The target was bacterial holo-[acyl-carrier-protein] synthase.

Target sequence: MGLGIDIVEVERIKKAIETTKGFREKVFTANEISYCEKRKNKYENYAGRFAAKEALVKALGQGFTKYSFLDIEITNDALGKPTINFKDKKIDVSISHEKHYAVAMVIIEEE

Starting minibinder sequence: SERDIWVSIFIIIDVIMYQLLVEQGKTEEAEAVLREIKDLLYNKLSEKAQAEMEAILRELGII

Predicted structure:
């Protein structure tokens, strides 16, 4: 069983996306970009996904460099509930965000 | 610690930026980001967090 939680500053993600060519595409899948770009608070949504990916990496106990960010994809169901898709598995995640911060939590059980 | 979490995430974002800038041949910008990575690593992390992050950055060939 693993637990991961992370918190990310929205402005830091915004700055990275705006100032470094390719940052968005290296971290977020095409589907994730499509979703976030449709939101009024798009950078809150990007930060939430970044926090979710980091929370998963922590829950796996593997360190943040073992996995490409693109190997981890957050999708939303019809009710807007987020789920992580990773190695053909769906993993529960909780994401909250506001103007300044995004936080995400992941719990993983082996059985 | 709480501060170590904040600084570590900042470093992770910088590493992604650094790698992209190197790929793009933007040497001066990459070096500026690398200086920020080193400042955070050596001056803002606790000794335990520094050792962990330093090992990772060496494995990546960044430092």
């Amino acid at each position: 069983m693993g637990l991961g939680i992370d918190i990310v500053e929205v402005e830091r993600i915004k700055k990275a996306i705006e100032t470094t060519k390719g940052f968005r595409e290296k971290v977020f899948t095409a589907n994730e970009i499509s979703y976030c770009e449709k939101r009024k608070n798009k950078y809150e949504n990007y930060a939430g996904r970044f926090a979710a990916k980091e929370a998963l990496v922590k829950a796996l106990g593997q360190g943040f460099t073992k996995y490409s960010f693109l190997d981890i994809e957050i999708t939303n169901d019809a009710l807007g509930k987020p789920t992580i898709n990773f190695k053909d598995k769906k993993i529960d995640v909780s994401i909250s965000h506001e103007k300044h911060y995004a936080v995400a939590m992941v719990i993983i059980e082996e059985e | 610690s709480e501060r170590d979490i904040w600084v570590s995430i900042f470093i992770i974002i910088d590493v992604i930026m650094y790698q992209l800038l190197v790929e793009q041949g933007k040497t001066e910008e990459a070096e500026a980001v690398l200086r920020e990575i080193k400042d955070l690593l050596y001056n803002k992390l606790s000794e335990k967090a520094q050792a962990e992050m330093e090992a990772i950055l060496r494995e990546l060939g960044i430092i």

All structures and effects described here were computed with a predictive model rather than measured, and may not reflect real binding.

According to the model, substituting I to L at position 13 and L to A at position 20 of the starting binder, the initial parent, likely diminished binding greatly. In the parent's first helix, I13 lay against target R12, I13, F23 and F50, and L20 against target T20, G22, F23 and K26. The variant could not be placed reliably. Reshaping one side chain and shortening the other may have loosened the packing around target F23.

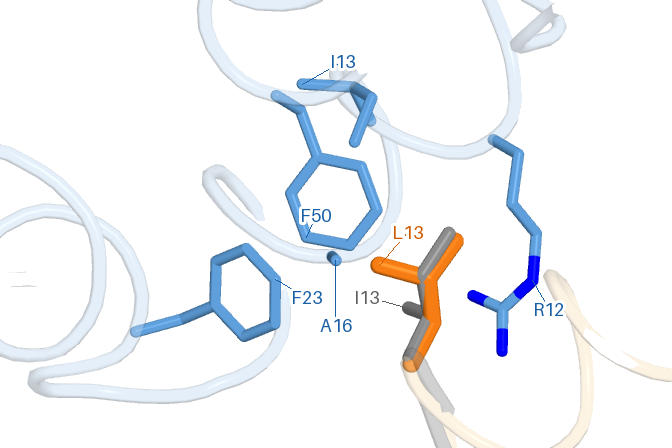
I to L at position 13, overlaid on the parent's pose, with the old side chain gray, the new one orange and target R12, I13, F23 and F50 blue. Each close-up shows one of several predicted models, with close polar atoms joined by dashes; some don't hold up in repeat predictions, and the text doesn't count them.

For I to L at position 13 with L to D at position 20, predicted affinity was severely compromised. No dependable binding mode emerged. Aspartate would put a charge where the parent's leucine covered target F23, a cost that nearby target K26 might not offset, although the two substitutions were not separated.

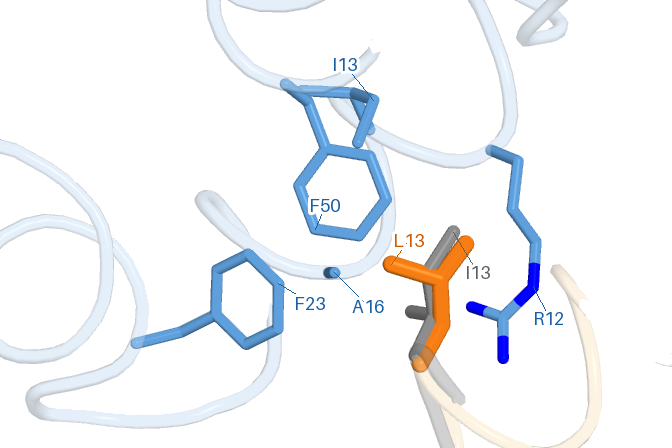
I to L at position 13, overlaid on the parent's pose, among target R12, I13, A16, F23 and F50.

Combining I to W at position 9 with M to S at position 17 seemed to diminish modelled affinity. In the parent's first helix, I9 touched D6 on a target strand, while M17 rested on target A16, T20 and F23. The variant's placement was uncertain. Tryptophan may have crowded the strand, and serine was probably too short to replace the methionine's packing.

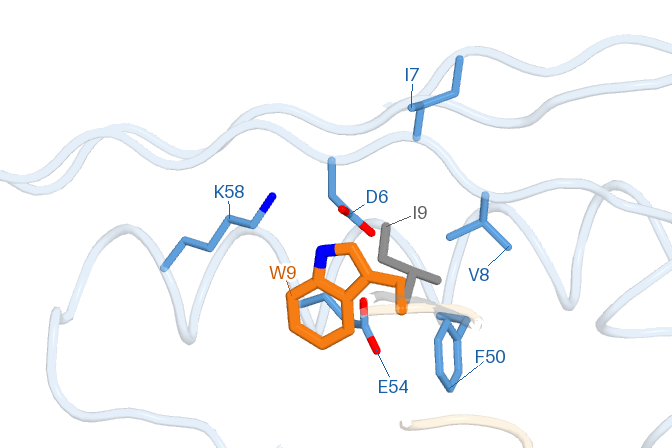
I to W at position 9, near target D6, I7, V8, F50 and E54.

After D to E at position 14 and Q to F at position 24, predicted affinity was much lower. The parent's D14 formed a salt bridge with target R12, and its Q24, farther along the first helix, hydrogen-bonded to the backbone of target K21. The model did not settle on a complex. Glutamate retained the charge with a longer reach, whereas a phenylalanine side chain could not supply that hydrogen bond; either change may have contributed.

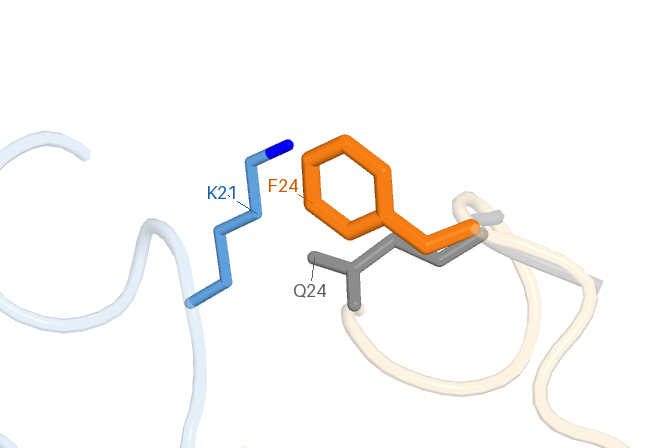
Q to F at position 24, overlaid on the parent's pose, beside target K21.

The model indicated that I to Q at position 13, made alone, likely weakened binding sharply. The new contacts could not be assigned with confidence. Since the isoleucine had nestled against target I13, F23 and F50, a polar amide there would probably have shed water without finding adequate hydrogen-bond partners.

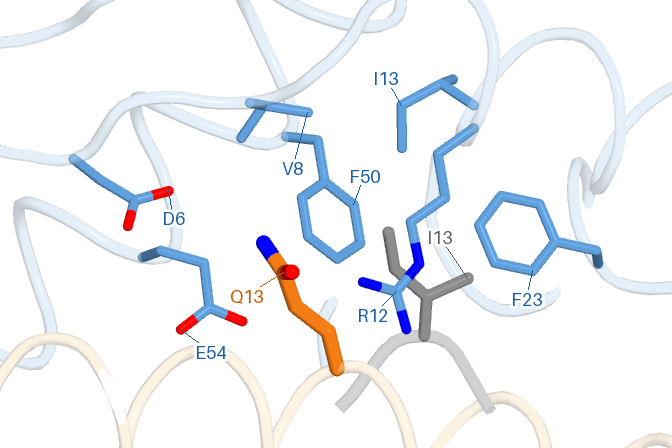
I to Q at position 13, among target V8, R12, I13, F23 and F50.

With W to Y at position 6 and I to R at position 13, computed affinity was heavily compromised. In the parent, W6 lay early in the first helix, across target strand residues I7, E9 and Y101. The variant had no reliable orientation. Tyrosine offered a smaller ring, and arginine brought a long, charged side chain to the nonpolar patch at target F23 and F50, plausibly a mismatch like that of glutamine.

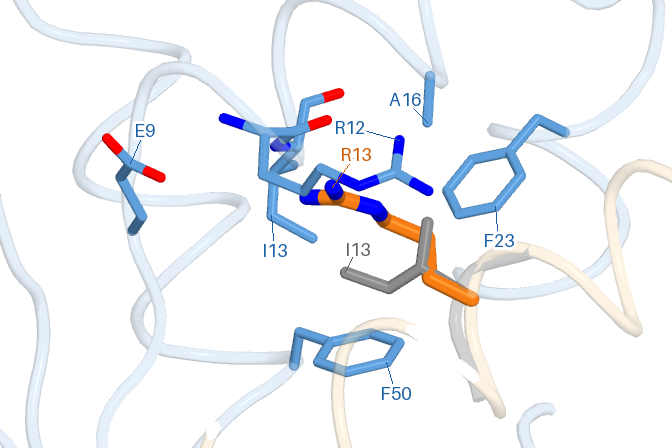
I to R at position 13, overlaid on the parent's pose, near target R12, I13, F23 and F50.

Together, F to W at position 10 and I to M at position 12 appeared to reduce predicted affinity. Both sites lay in the first helix. Tryptophan leaned on target R12 just as phenylalanine had, so its larger ring gained no new partner. Methionine kept the isoleucine's contact with target F64 but lost that with target E54, which may account for part of the decline.

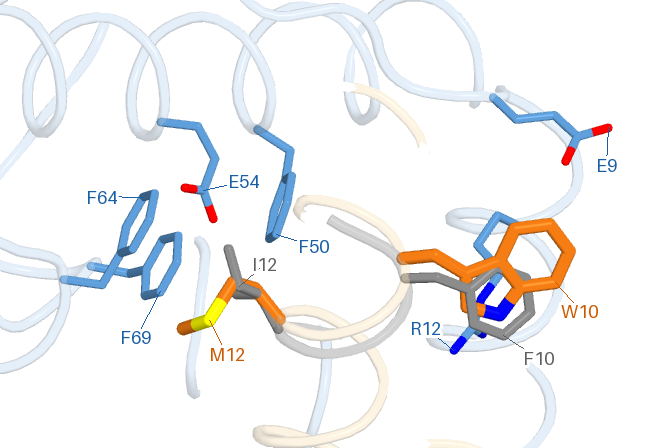
F to W at position 10 and I to M at position 12, with target R12, E54 and F64.

Following I to N at position 12 and L to Y at position 20, expected affinity was far lower. The model gave no trustworthy arrangement of the chains. Asparagine removed nonpolar surface that had faced target F64, and the rigid tyrosine ring may have fitted poorly where leucine had met the target loop at T20 and G22.

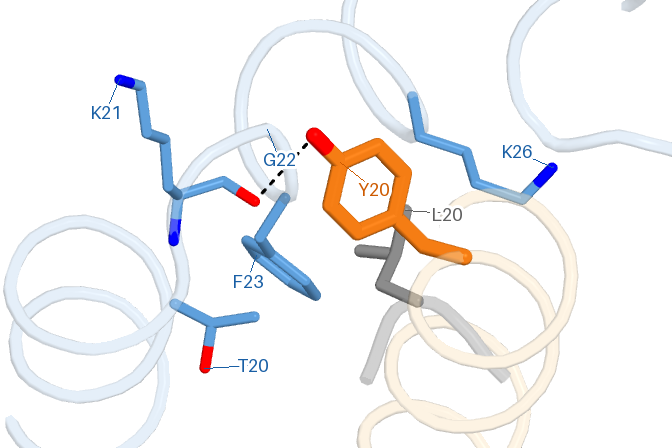
L to Y at position 20, beside target T20, K21, G22, F23 and K26.

By the model's account, D to W at position 14 likely diminished binding substantially. The binder's position became uncertain. Tryptophan could not reproduce the aspartate's salt bridge with target R12, but the trouble may equally have come from placing a bulky ring at a polar site.

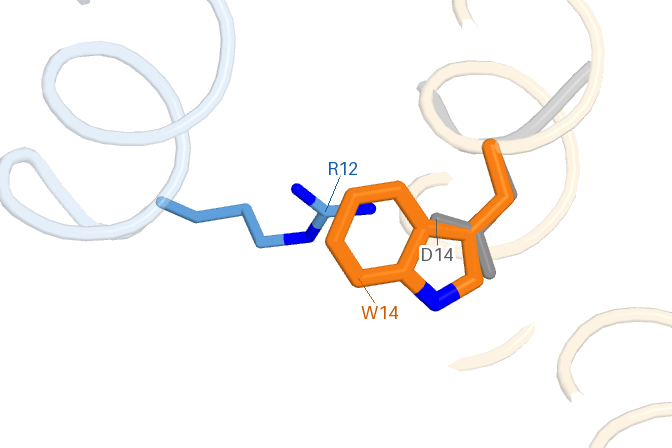
D to W at position 14, overlaid on the parent's pose, beside target R12.

For I to F at position 9 with L to R at position 21, modelled affinity was badly compromised. These first-helix residues had touched target D6 and T20, respectively, and no convincing complex was obtained without them. An aromatic ring may again have been too large beside the target strand, while arginine introduced charge at what had been a packing contact.

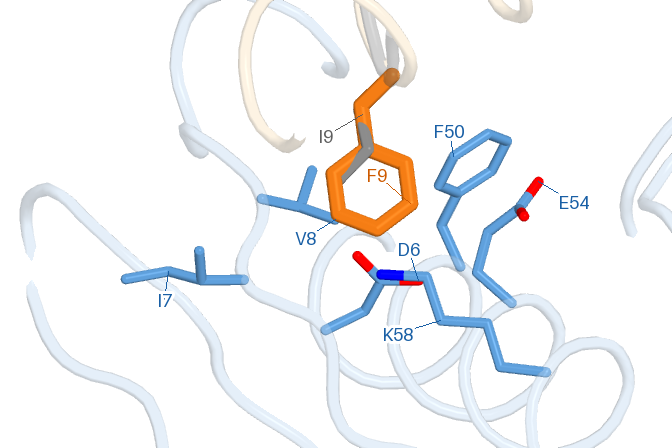
I to F at position 9, overlaid on the parent's pose, near target D6, I7, V8, F50 and E54.

On its own, L to Y at position 20 seemed to diminish predicted affinity greatly. The binding geometry was again unresolved, showing that tyrosine could upset the prediction without any change at position 12. The space bounded by target T20, G22, F23 and K26 apparently suited leucine better than a longer, flat ring.

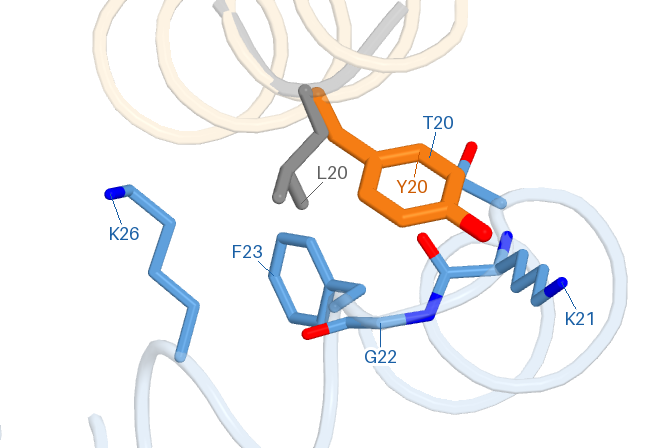
L to Y at position 20, overlaid on the parent's pose, among target T20, G22, F23 and K26.

After Q to E at position 24, computed affinity was much lower. The variant was not confidently docked. Glutamate resembles glutamine in shape but is charged and lacks the amide's hydrogen-bond donor. If the parent's Q24 donated to the backbone carbonyl of target K21, that difference could explain so large an effect.

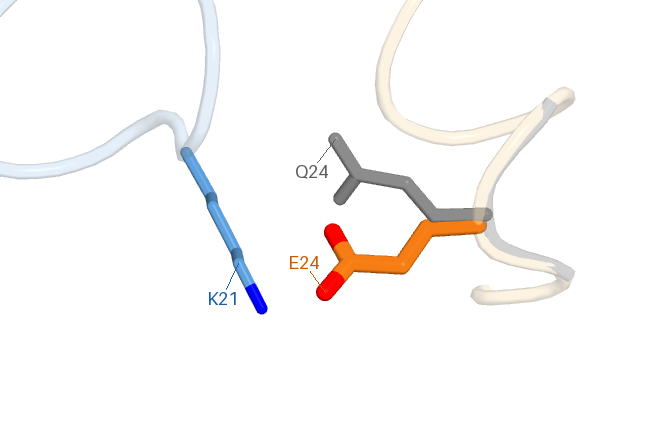
Q to E at position 24, next to target K21.

The model suggested that I to L at position 9 with I to N at position 12 likely diminished binding. Leucine only grazed target D6, I7 and V8, where isoleucine had rested on D6. Asparagine hydrogen-bonded to target E54 but gave up the contact with target F64. Elsewhere, binder F10 gained a backbone hydrogen bond with target R12, and binder W6 lost touch with target E9. The new polar bonds apparently did not repay the lost packing.

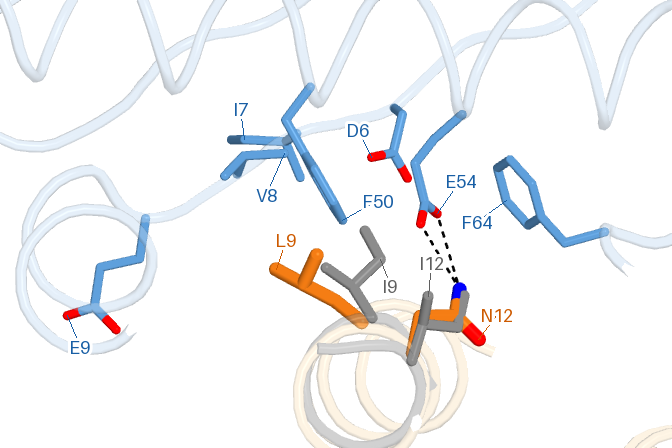
I to L at position 9 and I to N at position 12, with target D6, I7, V8, E54 and F64.

With M to W at position 17, predicted affinity was strongly compromised. The model could not position this design with any assurance. Flexible methionine had fitted among target A16, T20 and F23, and a broad, rigid indole probably could not adapt to the same space.

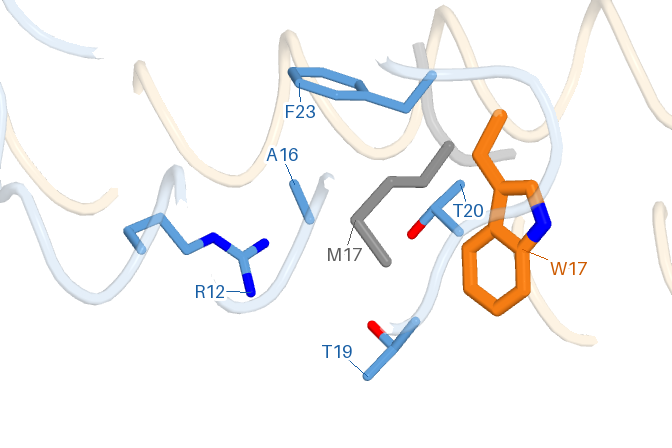
M to W at position 17, near target A16, T19, T20 and F23.

Substituting I to S at position 9 seemed to enhance predicted affinity greatly. Whereas isoleucine had merely pressed against target D6, serine hydrogen-bonded to it and to the backbone of target I7. Binder I5 now met target D6 and I7, and binder E36, in the second helix, formed a salt bridge with target R12, although binder W6 parted from target E9. A small hydroxyl side chain probably satisfied the strand's polar groups while letting the helix sit closer. This design became the parent.

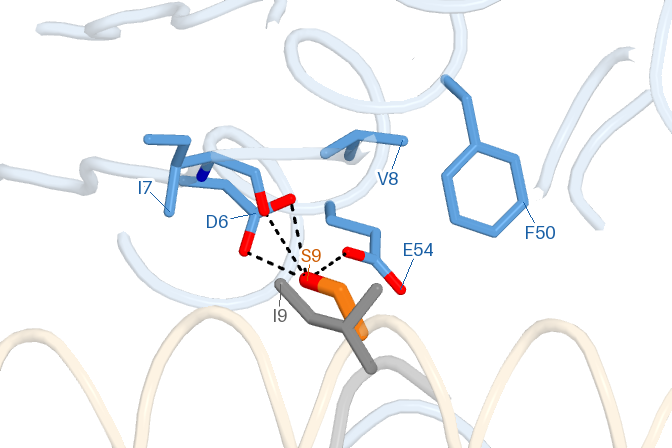
I to S at position 9, with target D6, I7, V8, F50 and E54.

After E to I at position 2 and W to I at position 6, modelled affinity was higher. Near the start of the first helix, glutamate had made no lasting target contact, and its replacement only brushed target I7. At position 6, the parent's tryptophan contacted target I7, whereas isoleucine reached both I7 and Y101. Binder F10 also gained contact with target E9. A compact aliphatic side chain may have fitted these strands better, but neither substitution was tested alone. Both were carried forward.

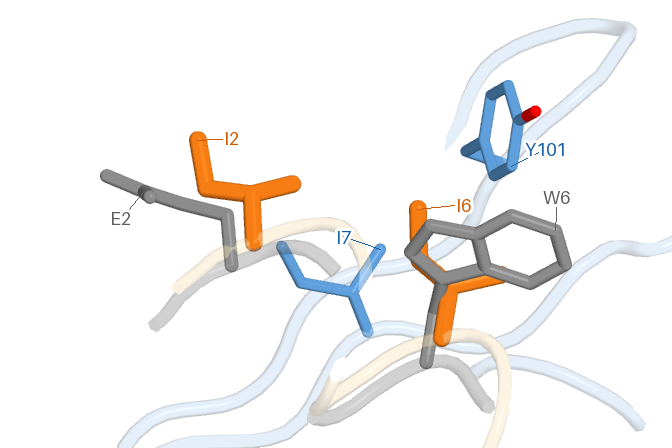
E to I at position 2 and W to I at position 6, beside target I7 and Y101.

According to the model, F to Y at position 10 with I to M at position 12 likely had no appreciable effect on binding. Tyrosine preserved the ring's contacts with target E9 and R12 and added a hydrogen bond to E9. Methionine touched target F64, whereas this parent's isoleucine touched target E54 and F69. The effects may have cancelled, or each may have been small. The parent was retained.

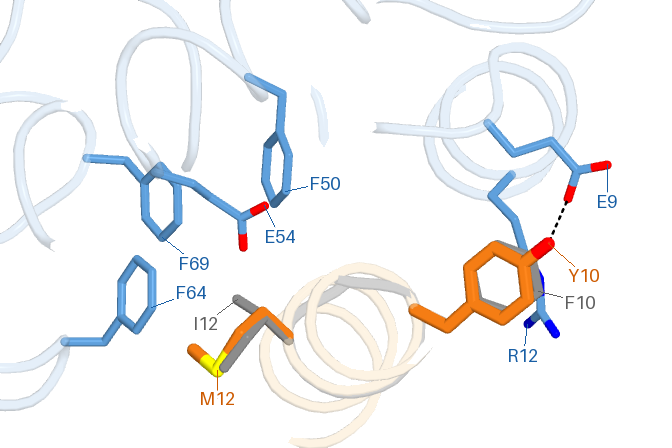
F to Y at position 10 and I to M at position 12, with target E9, R12, E54, F64 and F69.

For F to A at position 10 with I to Q at position 56, predicted affinity was improved. Alanine still touched target R12, though no longer target E9, which binder I6 now reached. In the third helix, isoleucine had only skimmed target F64 and T65; glutamine settled against both and hydrogen-bonded to the F64 backbone. Binder M53 and L60 also gained contact with target F64, while target R12 lost its contact with binder I13 and its salt bridge with binder D14. Closer engagement of the third helix may have outweighed these losses, though the gain could not be assigned to either substitution. This design became the parent.

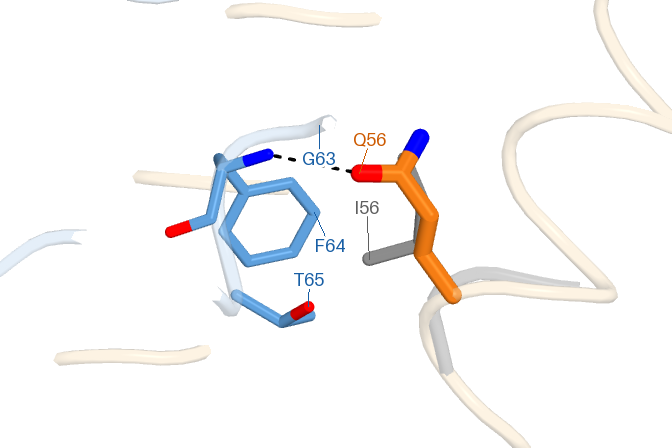
I to Q at position 56, beside target G63, F64 and T65.

Pairing M to F at position 17 with Q to K at position 56 seemed to diminish computed affinity sharply. Phenylalanine retained the contact with target T20 but lost target A16 and F23, and lysine made no persistent contact in place of the glutamine's hold on target F64 and T65. Binder L21 separated from target T20, and binder E59 lost its hydrogen bond to target T65 and salt bridge with target K66. Binder I13 and D14 regained target R12, and binder E23 paired with target K26, apparently without compensating. Neither substitution was kept.

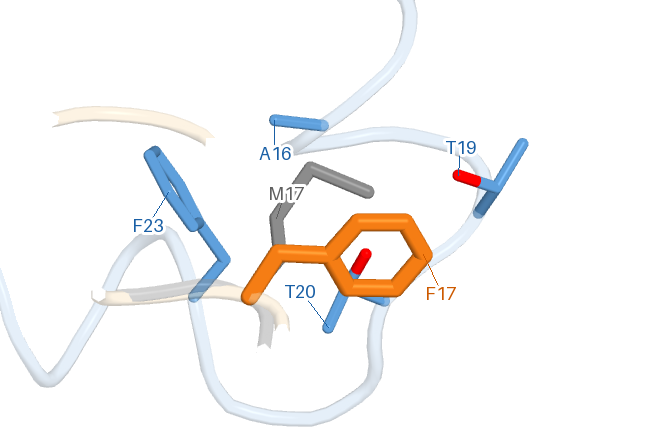
M to F at position 17, near target A16, T19, T20 and F23.

The best design overall carried E to I at position 2, W to I at position 6, I to S at position 9, F to A at position 10 and I to Q at position 56. Its interface was modelled with confidence, and its predicted binding was far better than that of the starting design.

Final sequence: SIRDIIVSSAIIIDVIMYQLLVEQGKTEEAEAVLREIKDLLYNKLSEKAQAEMEAQLRELGII

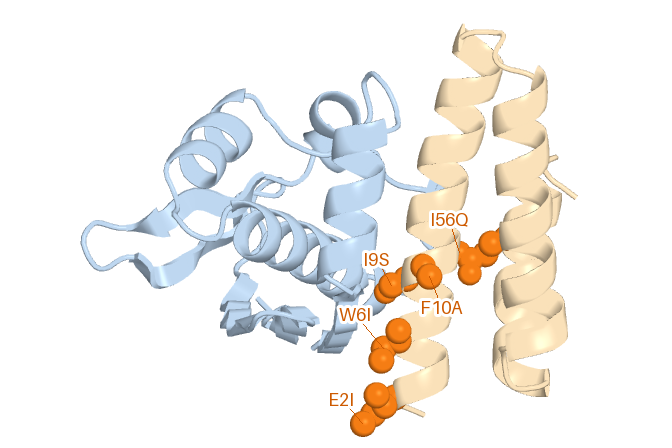
The whole final complex, with the target pale blue, the binder pale orange and the side chains that differ from the start as orange spheres.

Taken together, the predictions favored a first helix with a nonpolar middle and well-placed polar residues on either side. Binder I12, I13, I16, M17 and L20 covered the target surface that included F23, V27, F50, F64 and F69, while binder I5 and I6 lay against target I7. Medium-sized, nonaromatic hydrophobic side chains suited this face, although positions 5 and 16 were never varied. The clearest gain came from a small hydrogen-bonding residue, serine, at position 9, facing target D6 and the I7 backbone. At position 24, neutral glutamine was preferred beside the backbone of target K21.

The favored design also engaged its other helices, with binder E36 paired to target R12, and binder M53, Q56, E59 and L60 gathered around target F64, T65 and K66. Position 10 did not need an aromatic ring, at least alongside Q56. In the starting background, the predictions argued against glutamine at position 13, large aromatics at positions 14, 17 and 20, and glutamate at position 24. Bulky residues at position 9, asparagine at 12, leucine or arginine at 13, short side chains at 17 and 20, and lysine at 56 were also disfavored, with less certainty because each appeared only with a second substitution.